# Editing a nanobody against a Mesorhizobium DUF982 protein

The target is a DUF982 domain-containing protein from a Mesorhizobium species.

Target sequence: MSELILPTPMRIKPHGSDTIRDVATLRDASEILIDWRQAKRGPFYQAAREKVEAALETQRGAAEAQEAFAALCSHAGVLVR

Starting nanobody, numbered sequentially rather than by an antibody scheme: QVQLQESGGGLVQAGGSLRLSCAASGRTFSIYLMGWFRQAPGTEREFVAAIIWGDLRTYYADSVKGRFTISIDKAKNTVYLQMNSLKPEDTAVYYCAAFKRAYGFRLERYWGQGTQVTVSS

All structures here are computed, and every change in binding is a prediction that no experiment has checked.

## Step 1: L107R

L107, in the nanobody's CDR3, rests against target F44 and A71 and makes a backbone hydrogen bond with target S74. With arginine here, the design is predicted to bind more weakly, so the starting sequence remains the parent, the best design so far.

R107 lies against target S74 and H75 instead, hydrogen-bonding to the H75 backbone. Binder F105 also shifts, from target T8, Q66 and A70 to L79, V80 and R81. The charge probably suits the nonpolar site poorly, and the loop rearranges around it.

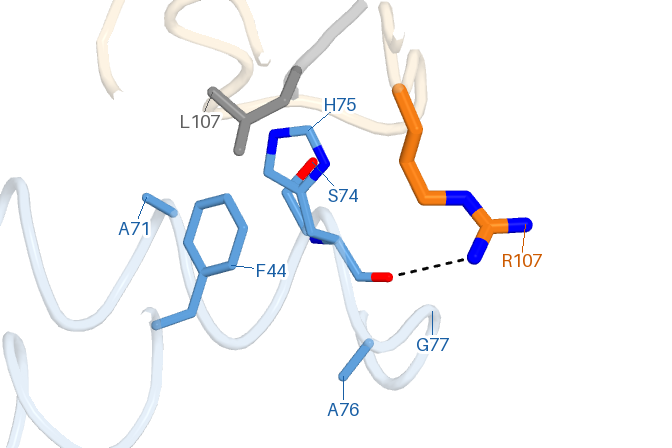
L107R near target F44, A71, S74 and H75, with the old side chain gray, the new one orange and target residues blue. Only one of the repeated predictions is pictured each time, with dashes for its possible hydrogen bonds; the text follows the consensus of the predictions, so the two can differ.

## Step 2: Y59T

In CDR2, Y59 lies across target Q46, A47 and E50 and hydrogen-bonds to E50. Predicted affinity falls sharply with threonine, and the edit is dropped.

T59 touches target P43 and Q46, while binder I52 settles against A47. Threonine keeps a hydroxyl but seems too short to bring it to E50 or to cover the helix as the ring does.

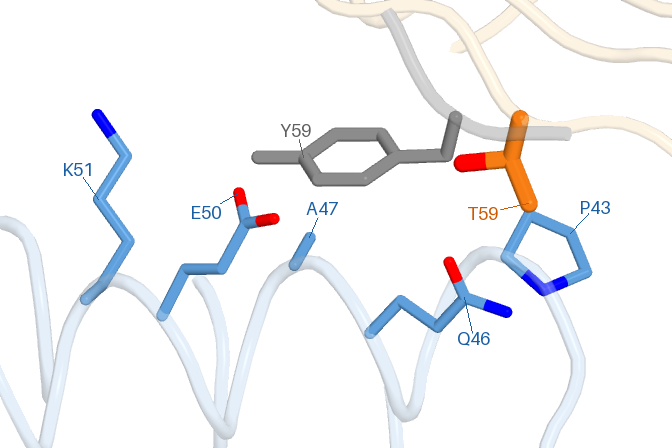
Y59T beside target P43, Q46, A47 and E50.

## Step 3: Y59R

The same tyrosine, with its hydrogen bond to target E50, now becomes arginine. This variant is predicted to bind much more weakly than the parent, which keeps Y59.

Arginine could in principle pair with the glutamate, but the model finds no reliable arrangement from which to read contacts. Together with threonine, it suggests that neither a hydroxyl nor length alone replaces the aromatic ring.

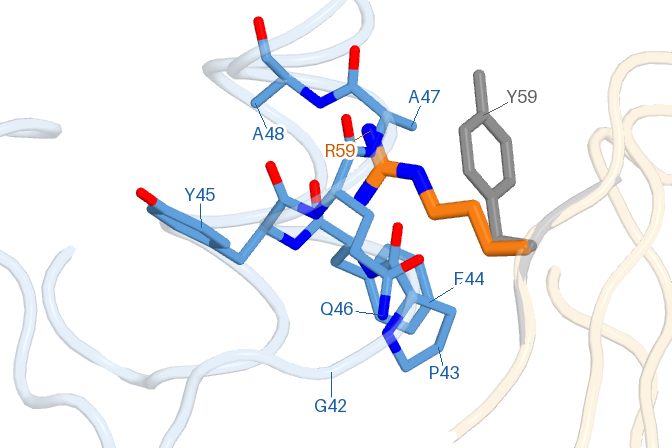
Y59R laid onto the parent's pose, with target residues G42 through A48.

## Step 4: F105Y

F105 in CDR3 sits against target T8, Q66 and A70, and tyrosine adds a hydroxyl to its ring. Predicted affinity is essentially unchanged, and the parent stays.

Y105 holds on to Q66 and A70, loses T8 and gains no hydrogen bond. The ring common to both residues probably does the useful work.

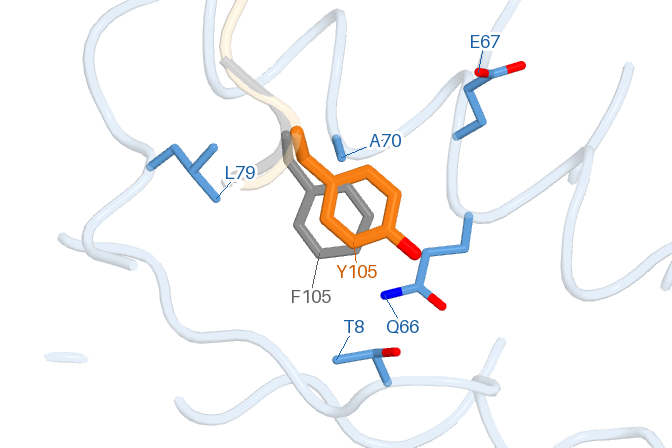
F105Y among target T8, Q66, E67, A70 and L79.

## Step 5: Y32E

Y32 in CDR1 contacts target F44, E67 and A71. Replacing it with glutamate brings a large fall in predicted affinity, and the edit is discarded.

The modelled pose is too uncertain to interpret. A plausible reading is that the edit strips an aromatic surface from F44 and A71 while putting a negative charge near E67.

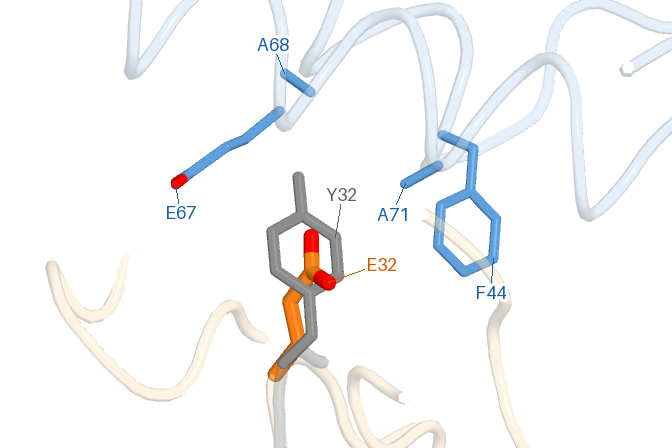
Y32E with target F44, E67, A68 and A71.

## Step 6: D55N

D55 in CDR2 forms a salt bridge with target K51 but also sits near the like charge of target E64. With its neutral counterpart, asparagine, the design is predicted to bind about as well, so D55 stays.

N55 gives up the salt bridge and hydrogen-bonds to E64. The lost attraction may be roughly repaid by the new bond and the relief of repulsion.

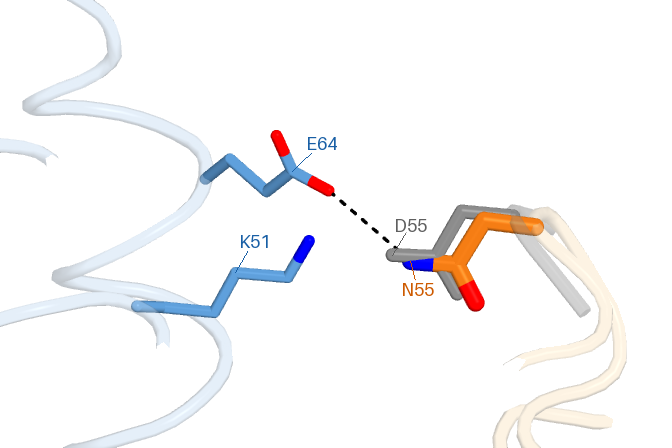
D55N with target K51 and E64.

## Step 7: L33R

L33 in CDR1 leans on the ring of target F44. With arginine in its place, predicted binding is far weaker, and the parent keeps its leucine.

The variant cannot be placed with confidence. Binder Y32, F99 and L107 also gather around F44, so the likely difficulty is burying a long, charged side chain in a hydrophobic cluster.

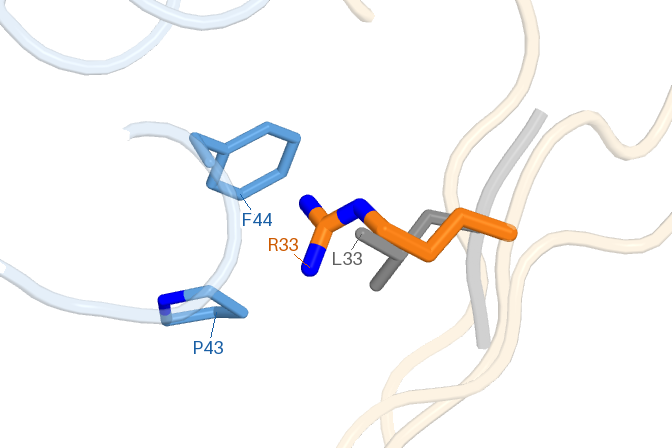
L33R superimposed on the parent's pose, beside target P43 and F44.

## Step 8: L107F

Phenylalanine puts a larger nonpolar group where binder L107 meets target F44 and A71. Predicted affinity drops steeply, and the edit is not kept.

F107 retains A71 and the backbone hydrogen bond to target S74, and it now rests on S74 rather than F44. That modest change hardly explains so large a loss, though a rigid ring may fit this space poorly.

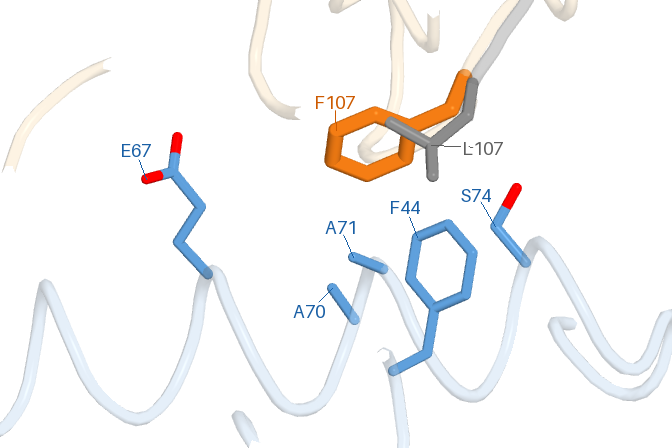
L107F near target F44, A70, A71 and S74.

## Step 9: Y32N

Binder Y32, which spans target F44, E67 and A71, is changed to the small, neutral asparagine. The design is predicted to bind far more weakly, so tyrosine remains.

No dependable pose emerges. Since an uncharged replacement also fares badly, repulsion from E67 is unlikely to be the whole story for Y32E. Loss of the large ring would account for both results.

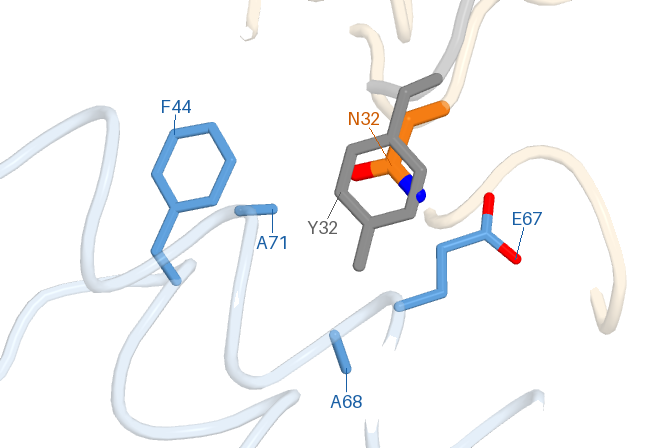
Y32N with target F44, E67, A68 and A71.

## Step 10: F99V

F99 in CDR3 touches the aromatic side chains of target F44 and H75. Shrinking it to valine lowers predicted affinity greatly, and the parent is unchanged.

The prediction does not settle on a trustworthy arrangement. Valine is still hydrophobic, so the position presumably needs the reach or flat face of phenylalanine as well.

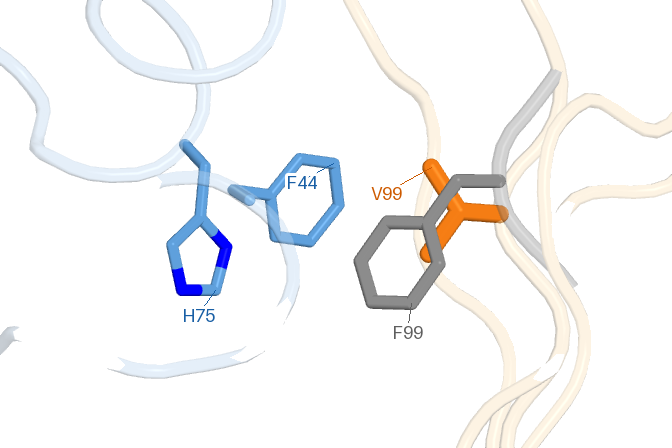
F99V with target F44 and H75.

## Step 11: L107M

Methionine, flexible and close to leucine in size, replaces binder L107 against target F44 and A71. Predicted binding hardly moves, and L107 is retained.

M107 keeps A71 and the backbone hydrogen bond to target S74 but lets go of F44. Losing F44 therefore cannot alone explain the arginine and phenylalanine results. The site seems to prefer a medium-sized, nonpolar chain without a ring.

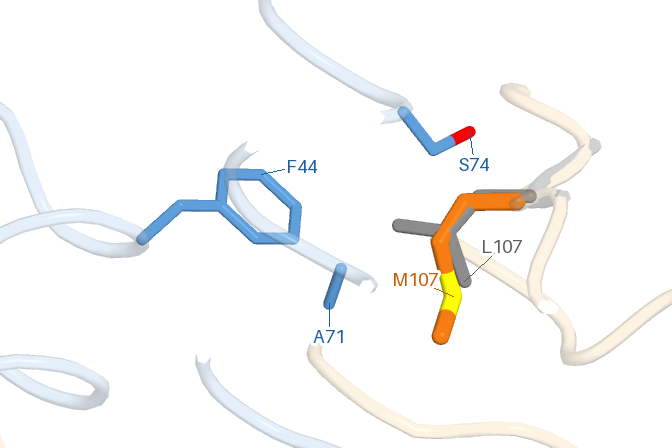
L107M beside target F44, A71 and S74.

## Step 12: A50V

A50 in CDR2 touches target P43 with its methyl group. Enlarging it to valine leaves predicted affinity about level, and the edit is not carried forward.

V50 still contacts only P43, while binder Y32 loses touch with target F44. The extra bulk appears to be tolerated without finding anything new to hold.

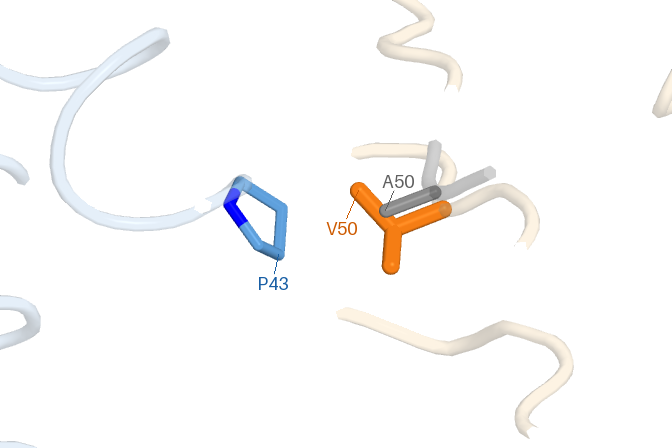
A50V next to target P43.

## Step 13: L33G

Glycine removes the side chain that binder L33 places against target F44. Predicted affinity falls, and leucine stays.

G33 makes no persistent contact with the target. Binder A50 also comes away from target P43, and binder F99 from target H75. Leucine may thus support its neighbours as well as cover F44, and an empty space here seems less costly than arginine.

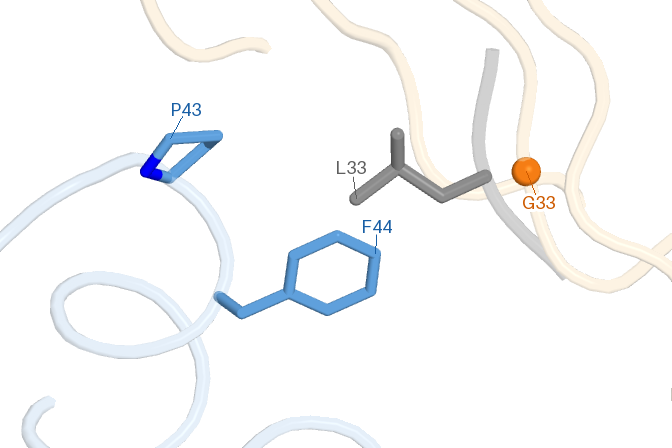
L33G with target P43 and F44.

## Step 14: R106Q

R106 in CDR3 only grazes target S74, L79 and R81. With glutamine here, the nanobody is predicted to bind more tightly, and this design becomes the parent.

Q106 hydrogen-bonds to S74, although binder Y59 loses its packing against target E50. The gain plausibly comes from the new bond, from removing a positive charge near R81, or from both; this edit cannot separate them.

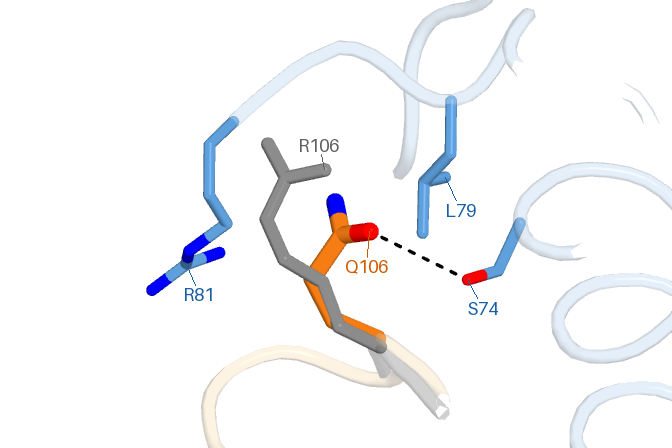
R106Q with target S74, L79 and R81.

## Step 15: F105Y

With Q106 now next door, binder F105 still contacts target T8, Q66 and A70, and it is again changed to tyrosine. Predicted affinity stays close to that of the new parent, which keeps F105.

Y105 exchanges T8 for target E67 while retaining Q66 and A70. This looks like an even trade, with no hydrogen bond from the added hydroxyl.

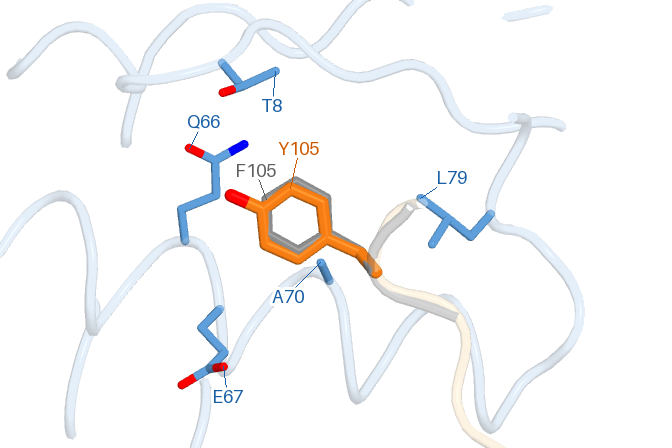
F105Y in the R106Q background, with target T8, Q66, E67 and A70.

## Step 16: I52L

I52 in CDR2 makes only glancing contact with target A47, and leucine moves its branch point one carbon outward. Predicted affinity rises, and I52L joins R106Q in the parent.

L52 merely brushes target A47 and K51, so its own contacts explain little. Binder Y59 regains its packing on target E50, however, which suggests that leucine helps indirectly by letting the tyrosine seat better.

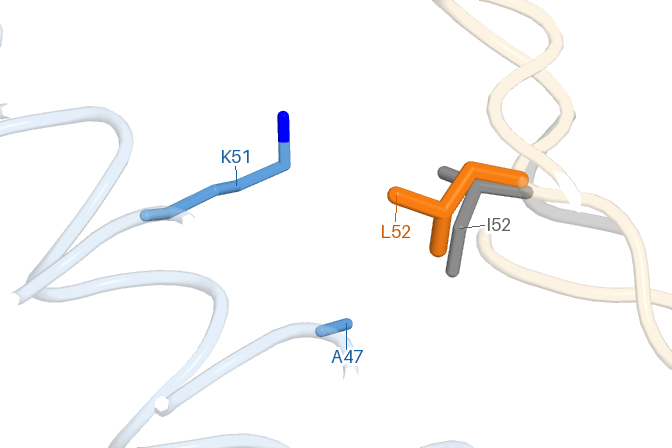
I52L beside target A47 and K51.

## Step 17: F105Y

In the parent carrying I52L and R106Q, tyrosine replaces the F105 that lies on target T8, Q66 and A70. There is no appreciable change in predicted binding, and phenylalanine stays.

Y105 contacts target Q66, E67 and A70, as in step 15. The agreement across backgrounds suggests that this patch accepts either ring.

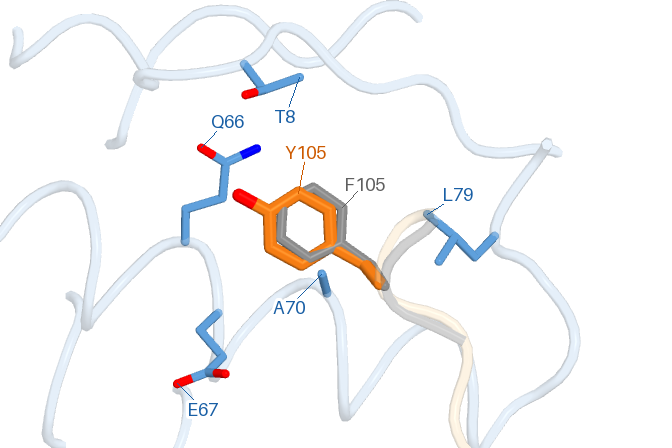
F105Y in the I52L and R106Q background, with target T8, Q66, E67 and A70.

## The design with I52L and R106Q

The best design overall carries I52L and R106Q. It is predicted to bind much more tightly than the starting nanobody, and its interface is modelled with confidence.

Final sequence: QVQLQESGGGLVQAGGSLRLSCAASGRTFSIYLMGWFRQAPGTEREFVAAILWGDLRTYYADSVKGRFTISIDKAKNTVYLQMNSLKPEDTAVYYCAAFKRAYGFQLERYWGQGTQVTVSS

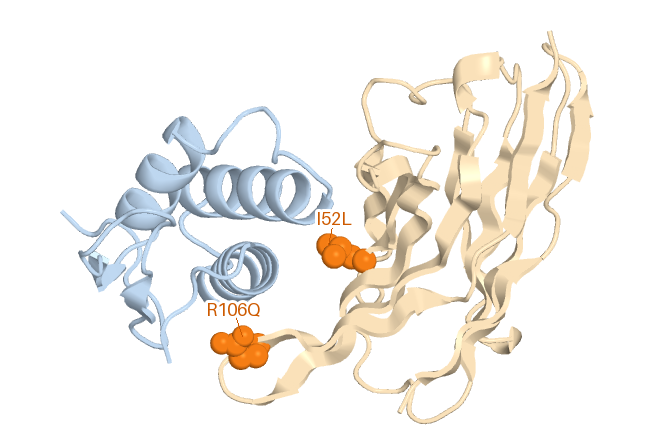
The whole final complex, with the target pale blue, the binder pale orange and the side chains of L52 and Q106 as orange spheres.

## What this target wants from a binder

The predictions favor a hydrophobic cluster around target F44 and nearby A71 and H75. The binder supplies it with aromatic rings at 32 and 99, leucine at 33, and leucine or methionine at 107. Binder Y59 appears to be another anchor, covering target P43, Q46, A47 and E50 and hydrogen-bonding to E50. The modelled salt bridges from binder R57 to target E50 and from binder R101 to target E67 are not probed by any edit, nor are the contacts of framework F47 and Y60.

The predicted gains come at binder positions that start out only loosely engaged. Glutamine is favored over arginine at 106, beside target S74 and R81, and leucine over isoleucine at 52. The models show little preference between phenylalanine and tyrosine at 105, alanine and valine at 50, or aspartate and asparagine at 55.

The predictions argue against shrinking the binder's aromatics at 32, 59 and 99, removing the side chain at 33, putting arginine at 59 or phenylalanine at 107, and bringing charge into the cluster around target F44.